# A minibinder for a bacterial mobilisation domain-containing protein

The target was a bacterial mobilisation domain-containing protein from Pseudomonadota.

Target sequence: MPANSAQYQREYRQRTKRQYKDVSVRLPVADYRELKSYGQANGMRLATVLREGALAQIRGANLRSSGVEEELKELRFLLSTIANNVNQMAHHSNVVRHVVDEGGALQTLKELEALIEGFVEDKLKSP

Starting binder: MSEDERERMREKRAQLRRKVRRGLRLLDAIIRVLEASEDPFDRRNARQFRRYRRRLARFYARL

Structure prediction before any mutation:
Amino acid sequence: MPANSAQYQREYRQRTKRQYKDVSVRLPVADYRELKSYGQANGMRLATVLREGALAQIRGANLRSSGVEEELKELRFLLSTIANNVNQMAHHSNVVRHVVDEGGALQTLKELEALIEGFVEDKLKSP
Amino acid sequence: MSEDERERMREKRAQLRRKVRRGLRLLDAIIRVLEASEDPFDRRNARQFRRYRRRLARFYARL
């Protein structure tokens, strides 16, 4: 199946127009809502979400992977902050220390940081 | 992406979900202890841990 054949023809015919073309897209309501929610969360208009998402697919970059990588880095920082504060509270309160020790809280947080770090590494290898 | 790589990614995602869920339960236990304390310092820190828990739970919902 020849990819982008209609797109090439469209671009070829529009050489006398300005540098912009308008495209209309029909979306199922569920897809529209999901895309609009994503745009609102990221300060992007729907048209921008669509354009950047499509170009990322074509260029081998993944806009969602880049956003996921940033969230995973923020989560790793959050977990480090939590671990530090849990450790400080365990030194301050014997009851908190007991809960931390019984639940393995610090080990769980360390394992989660390592798992997130590995997940980020895999994303960098699979653009 | 190869089929083996997709399988490994799914497995890592499942591991991440399990570990995050366990982390949420541990935070809940710590928050309960801090909220039950008569020490205002502990109760103030409980508010901070609730903010951390909320952020972690939002991430969990996306996994």

All structures and binding effects described here were computed, not measured.

## The middle of the interface

The first design combined p.Ile30Tyr + p.Val33Lys + p.Phe49Trp, and its interaction with the target was predicted to be weaker than that of the starting binder. In binder helix 1, Ile30 had rested on target Val86, and Val33 on target Val95 and Val96. From helix 2, Phe49 had covered target Asn85, Val86 and Met89. The variant could not be placed reliably. Larger rings and a new charge may have suited this mostly nonpolar surface poorly, but no single change could be blamed, and the starting binder remained the current lead.

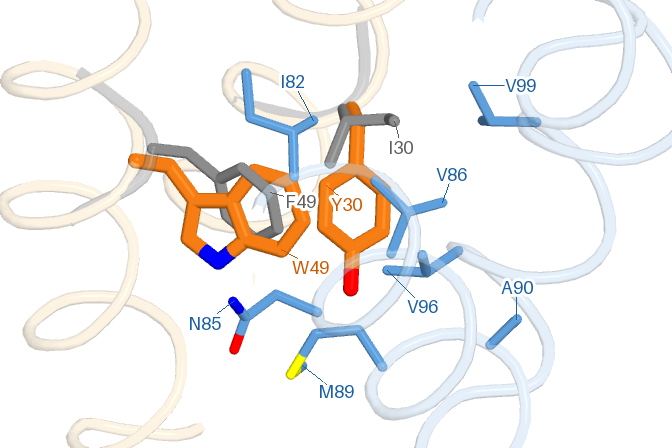
The p.Ile30Tyr and p.Phe49Trp changes, overlaid on the earlier pose near target Val86, Met89 and Val96, with old side chains in gray, new ones in orange and target residues in blue. Here and below, any dashes link polar atoms that lie close in one sampled model; the text follows the consensus of the predictions, so the two can differ.

The p.Ile30Met variant probably bound worse, according to the prediction. Its pose was uncertain, so nothing could be said about what replaced the contact with target Val86. Methionine is also hydrophobic, which suggested that the compact, branched shape of isoleucine mattered here.

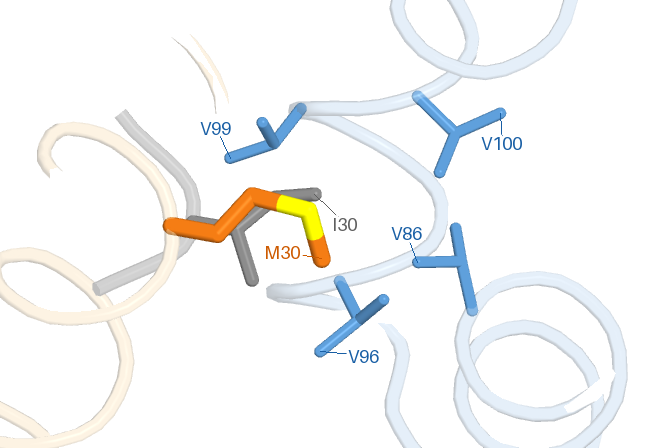
The p.Ile30Met change beside target Val86, Val96, Val99 and Val100.

With p.Leu27Tyr, the binder's predicted hold on the target loosened. Leu27, a turn earlier in helix 1, had lain against target Ile82, and no dependable pose emerged with tyrosine. A rigid ring tipped with a hydroxyl may have been a poor substitute in this aliphatic pairing.

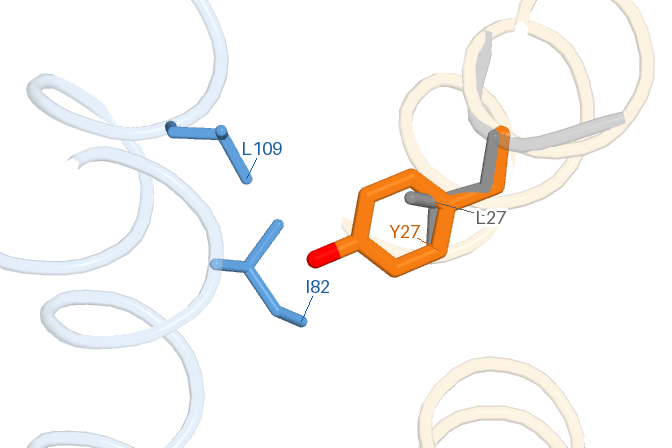
The p.Leu27Tyr change, overlaid on the earlier pose near target Ile82 and Leu109.

## The ends and edges of the interface

For the binder carrying p.Met9Trp, the computed association was less favorable than for the current lead. Met9, early in helix 1, had touched target Phe119 and Asp122. Tryptophan might have stacked on that phenylalanine, but the complex was too uncertain to show it. Perhaps the flexible methionine was easier to accommodate.

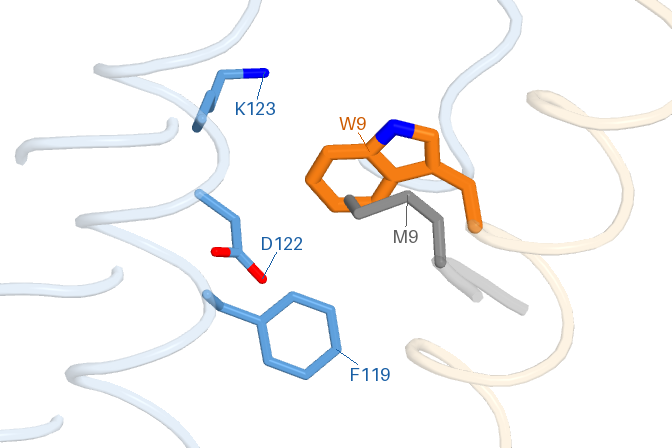
The p.Met9Trp change beside target Phe119, Asp122 and Lys123.

In the p.Arg62Tyr variant, the predicted interaction was weakened. Arg62, at the end of binder helix 2, had formed a salt bridge with target Glu71. Tyrosine cannot supply that positive charge, a plausible cause of the decline, although there was no reliable pose to inspect.

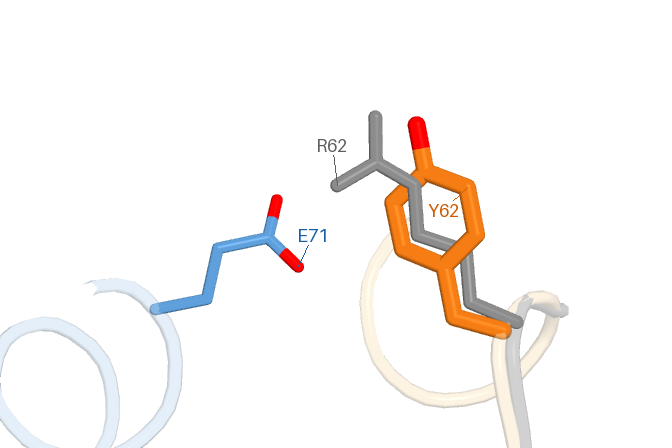
The p.Arg62Tyr change, overlaid on the earlier pose near target Glu71.

The p.Leu16Phe variant was expected to bind less well than the current lead. Leu16 of helix 1 had nestled against target Leu115 and Ile116. Phenylalanine kept the hydrophobic character but left the binder's placement unresolved, possibly because a flat, larger ring fitted less easily between those branched side chains.

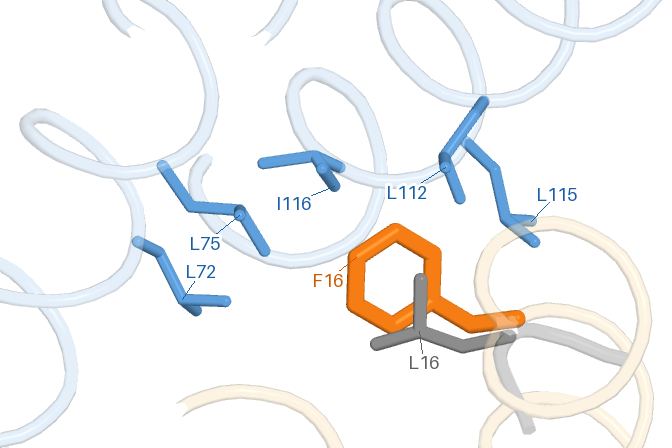
The p.Leu16Phe change, overlaid on the earlier pose among target Leu72, Leu75, Leu112, Leu115 and Ile116.

With p.Ala29Val, the modelled grip slackened. Ala29 in helix 1 had only grazed target Val99, and the variant gave no trustworthy complex. So marginal a contact did not explain the result, though valine is generally less comfortable in a helix than alanine.

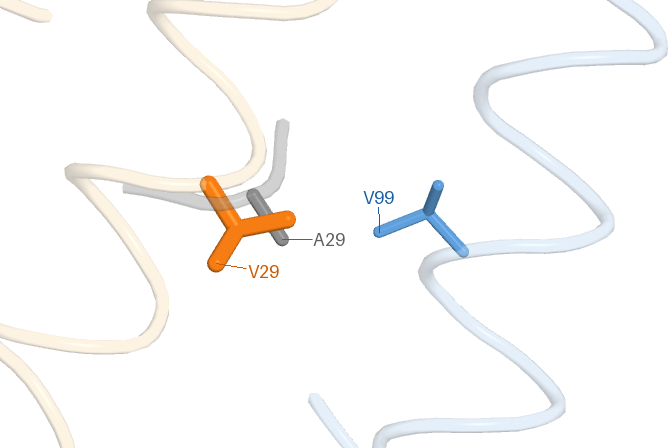
The p.Ala29Val change beside target Val99.

For the binder carrying p.Lys12Phe, association was predicted to be strongly favored over the current lead. Lys12 in helix 1 had made a salt bridge with target Asp122. Phe12 instead settled against target Leu72, Leu115 and Phe119, and covering this hydrophobic cluster was probably worth much more than the ion pair.

The whole binder shifted as well. Its Met1 reached target Arg64, Leu16 added target Leu75, and Leu34 added target Met89. In exchange, binder Arg22 lost its hydrogen bond to the backbone of target Gly103, Val33 left target Val96, and Tyr52 left target Leu78. This design became the current lead, and Phe12 was carried forward.

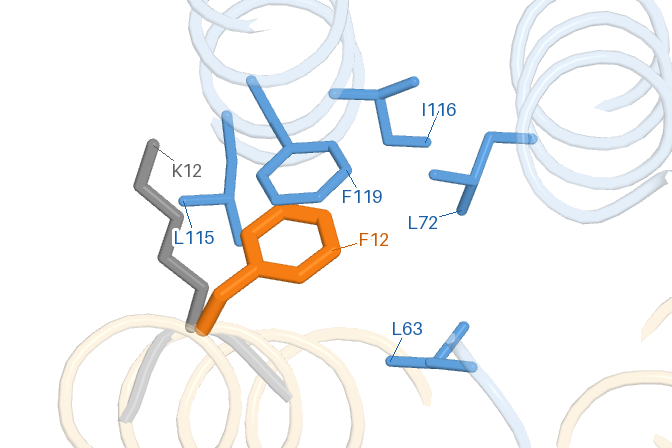
The p.Lys12Phe change among target Leu63, Leu72, Leu115, Ile116 and Phe119, with the old binder overlaid on the new pose.

In the p.Phe12Gln variant, the computed interaction was greatly weakened. The ring that had joined target Leu72, Leu115 and Phe119 gave way to a polar amide, and the binder no longer had a well-defined position. Together with the lysine result, this argued that the site rewarded nonpolar bulk, and that simply removing a positive charge was not enough.

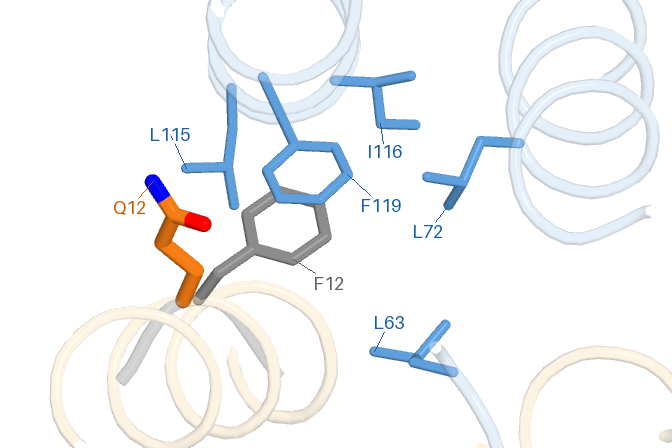
The p.Phe12Gln change, overlaid on the earlier pose near target Leu72, Leu115, Ile116 and Phe119.

## Across the two binder helices

The p.Leu27Arg variant was predicted to bind far worse than the current lead. Leu27 had still been in contact with target Ile82, and the arginine variant yielded no credible pose. Burying a charge against isoleucine would be costly. Both replacements tried here were larger and more polar than leucine, so either property could have been responsible.

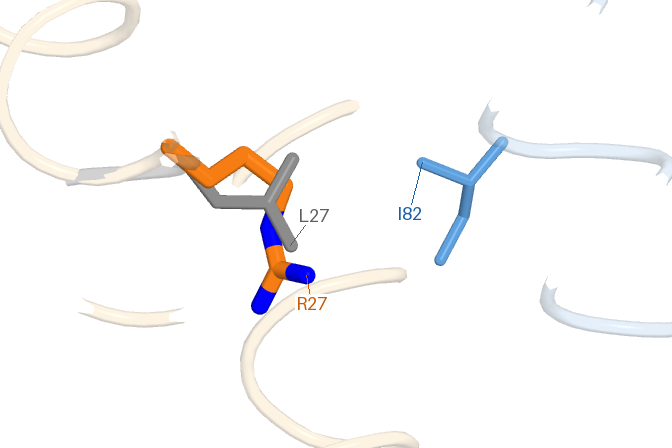
The p.Leu27Arg change, overlaid on the earlier pose near target Ile82.

With p.Leu56Lys, the predicted hold loosened sharply. Leu56 in binder helix 2 had touched target Leu79 at the start and leaned on target Leu78 in the current lead. The lysine variant could not be positioned with confidence. This leucine-rich stretch of the target probably offered little to compensate a charged amine for leaving water.

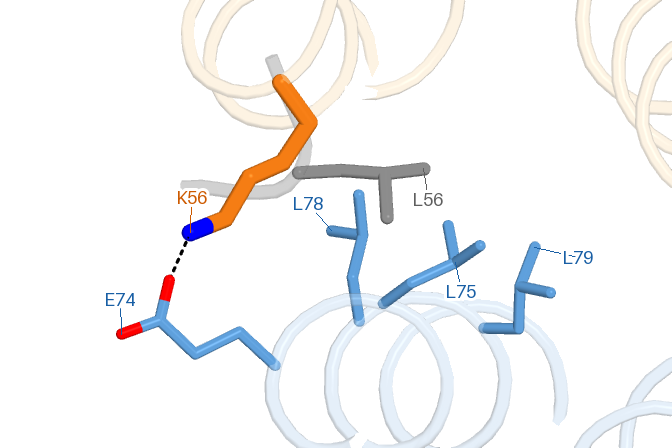
The p.Leu56Lys change beside target Glu74, Leu75, Leu78 and Leu79.

For the binder carrying p.Phe12Tyr + p.Leu16Ala + p.Leu63Thr, the modelled association was heavily disfavored relative to the current lead. The binder adopted a different pose. Tyr12 lay on target Gln88 and Met89, away from the cluster that Phe12 had occupied. Ala16 only brushed target Asn85, whereas Leu16 had engaged target Leu75, Leu115 and Ile116. The binder's terminal residue 63 made no lasting contact in either form. Altering two adjacent hydrophobic contacts may have dislodged helix 1, but the effect of the tyrosine hydroxyl could not be separated from the other changes.

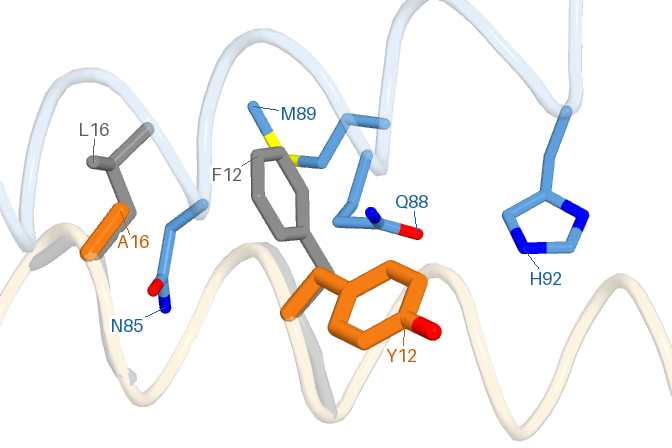
The p.Phe12Tyr and p.Leu16Ala changes near target Asn85, Gln88, Met89 and His92, with the old binder overlaid on the new pose.

In the p.Phe12His + p.Phe49Val + p.Arg55Lys variant, the interaction was predicted to be much weaker, and no pose could be trusted. Histidine put a smaller, polar ring where Phe12 had met target Leu72, Leu115 and Phe119. Valine offered less surface than Phe49 had spread over target Asn85, Val86 and Met89. Lysine kept the charge of Arg55, which had lain along target Leu78. Losing both phenylalanines seemed the likelier cause, though the design did not isolate it.

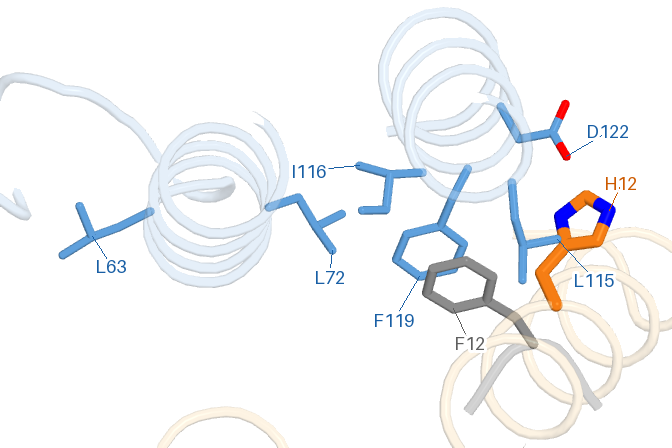
The p.Phe12His change near target Leu72, Leu115, Ile116, Phe119 and Asp122.

The p.Arg10Glu variant probably bound about as well as the current lead, by the prediction. Neither side chain at this helix 1 position kept up any contact with the target, which would explain why even a charge reversal made little difference. The change was not retained.

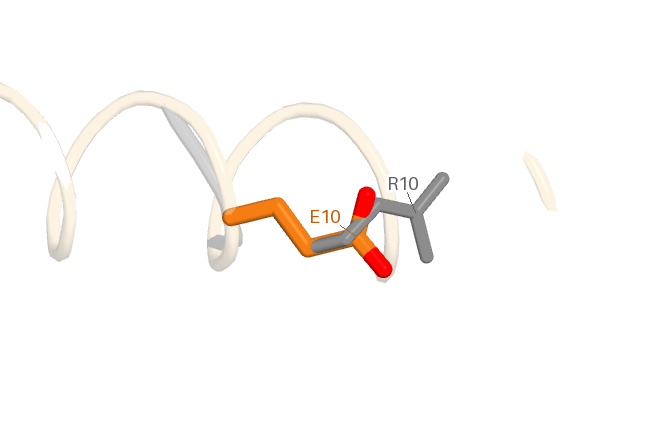
The p.Arg10Glu change, with the old binder overlaid on the new pose and no target residue close enough to be drawn.

With p.Ile30Val + p.Leu56Glu + p.Arg62Pro, the computed hold became far looser, and the binding geometry was left undetermined. Valine shortened the side chain that had met target Val86, and glutamate brought a charge where Leu56 had met target Leu78. Arg62 had been only skimming target Arg59 and Glu71 in the current lead, but proline could have disturbed the end of helix 2. Any of the three might have contributed.

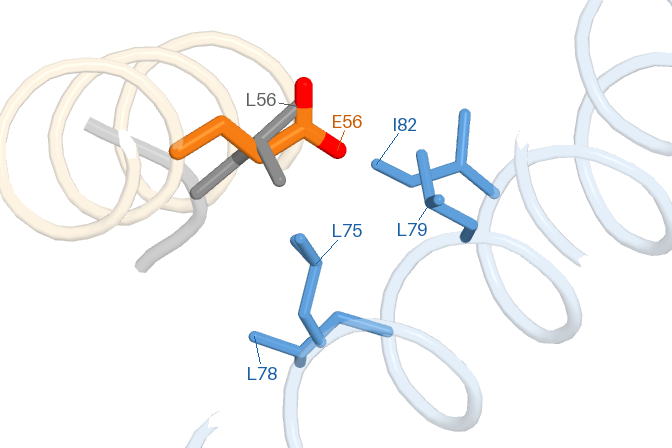
The p.Leu56Glu change beside target Leu75, Leu78, Leu79 and Ile82.

For the binder carrying p.Leu56Asn, predicted association fell far below that of the current lead, again without a reliable pose. Asparagine is neutral and close to leucine in size, so charge alone could not account for the results at this position. All the replacements were polar, and the simplest inference was that target Leu78 and its neighbors needed a hydrophobic partner.

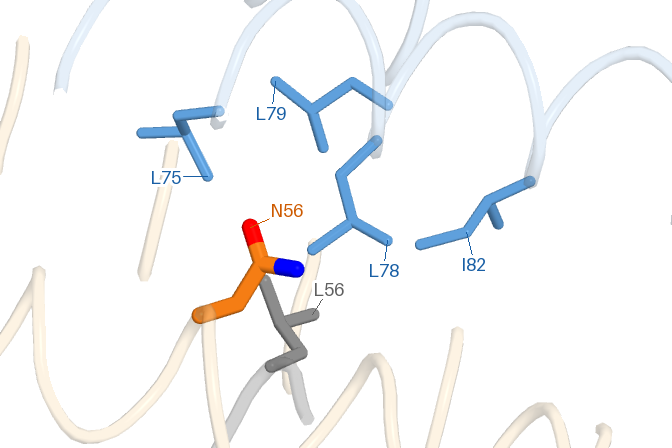
The p.Leu56Asn change beside target Leu75, Leu78, Leu79 and Ile82.

## Around target residues 103 to 115

In the p.Gln15Trp variant, the modelled interaction was severely weakened. Gln15 in binder helix 1 had rested on target Leu115, which also contacted binder Phe12 and Leu16. No convincing complex formed with tryptophan. Its large ring may have crowded that arrangement, so a hydrophobic target residue was not in itself a reason to add bulk.

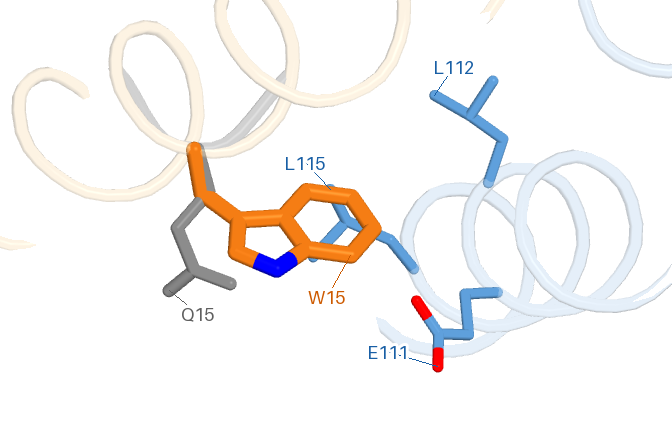
The p.Gln15Trp change, overlaid on the earlier pose near target Glu111, Leu112 and Leu115.

The p.Arg17Gln + p.Lys19Gly + p.Phe41Tyr variant was predicted to bind better than the current lead. Binder residue 17 had no persistent target contact before or after. Lys19 had formed a salt bridge with target Glu111 and lain across target Leu112 and Leu115, while Gly19 only just reached Leu112. In helix 2, Tyr41 kept the contacts of Phe41 with target Met89 and His92.

The pose shifted, bringing binder Leu26 onto target Leu109, while binder Met1 left target Arg64 and Leu16 left target Leu115. These contacts did not readily explain the gain. Removing the lysine may have let helix 1 settle differently, but no change could be credited alone. All three were carried forward in the new current lead.

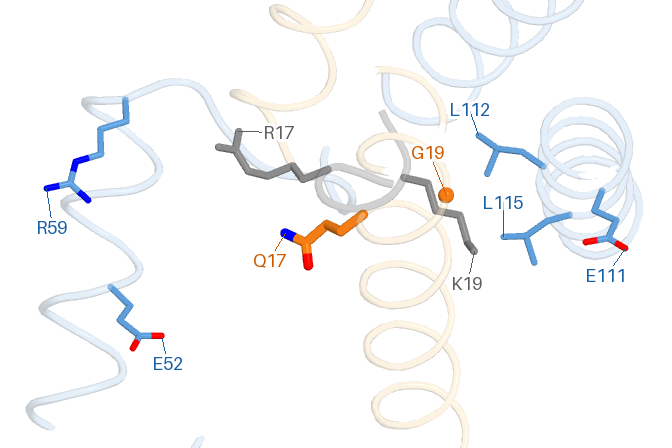
The p.Lys19Gly and p.Arg17Gln changes, with target Glu52, Arg59, Glu111, Leu112 and Leu115.

With p.Leu26Gln, the predicted hold on the target tightened. Leu26 of helix 1 had touched target Ala105 and Leu109. Gln26 kept Ala105, added target Gly103, and hydrogen-bonded to the Gly103 backbone. Glycine leaves the main chain accessible, and here, beside the short loop at target Gly104, an amide probably had more to offer than a purely nonpolar side chain.

Elsewhere, binder Leu16 regained target Leu115, Val20 engaged target Leu112, and Ile30 added target Val100, while Leu34 lost target Met89. This improved seating along helix 1 may also have helped, and the change was kept.

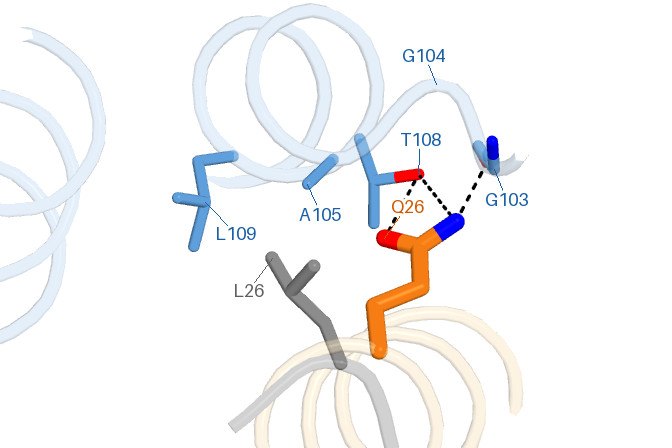
The p.Leu26Gln change beside target Gly103, Gly104, Ala105, Thr108 and Leu109.

## What the target wants from a binder

The best design overall carried p.Lys12Phe + p.Arg17Gln + p.Lys19Gly + p.Leu26Gln + p.Phe41Tyr. Its interface was modelled with confidence, and it was predicted to bind far better than the starting binder.

Final binder: MSEDERERMREFRAQLQRGVRRGLRQLDAIIRVLEASEDPYDRRNARQFRRYRRRLARFYARL

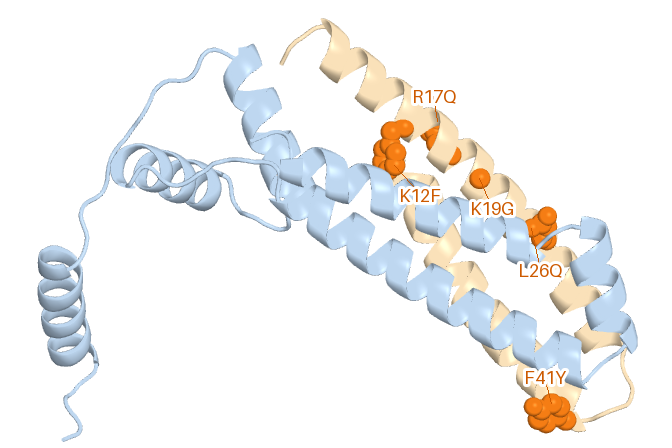
The final complex, with the target in pale blue, the binder in pale orange and the side chains that differ from the start as orange spheres.

The predictions favored a long hydrophobic interface built from both binder helices. The clearest preference was for phenylalanine at binder position 12, against target Leu72, Leu115, Ile116 and Phe119. Aliphatic side chains did best at three further sites in helix 1: Leu16 on target Leu75, Leu115 and Ile116, Leu27 on target Ile82, and Ile30 on target Val86 and Val100. In helix 2, Leu56 on target Leu78 outperformed every polar replacement. Binder Tyr41, Phe49, Tyr52 and Phe59 completed an aromatic strip running from target His92 to Glu71, although none was changed on its own.

Polar groups were favored where they had a specific partner, notably binder Gln26 at the backbone of target Gly103. Binder Tyr52 also hydrogen-bonded to target Asn85, and Arg62 paired with target Glu71. The salt bridges to target Asp122 and Glu111, however, were both given up in designs that improved.

The predictions argued against polar or charged side chains at binder positions 12, 27 and 56, and against extra bulk at 9, 15, 16 and 29. Even methionine for Ile30 was unfavorable, so shape appeared to count as well as hydrophobicity.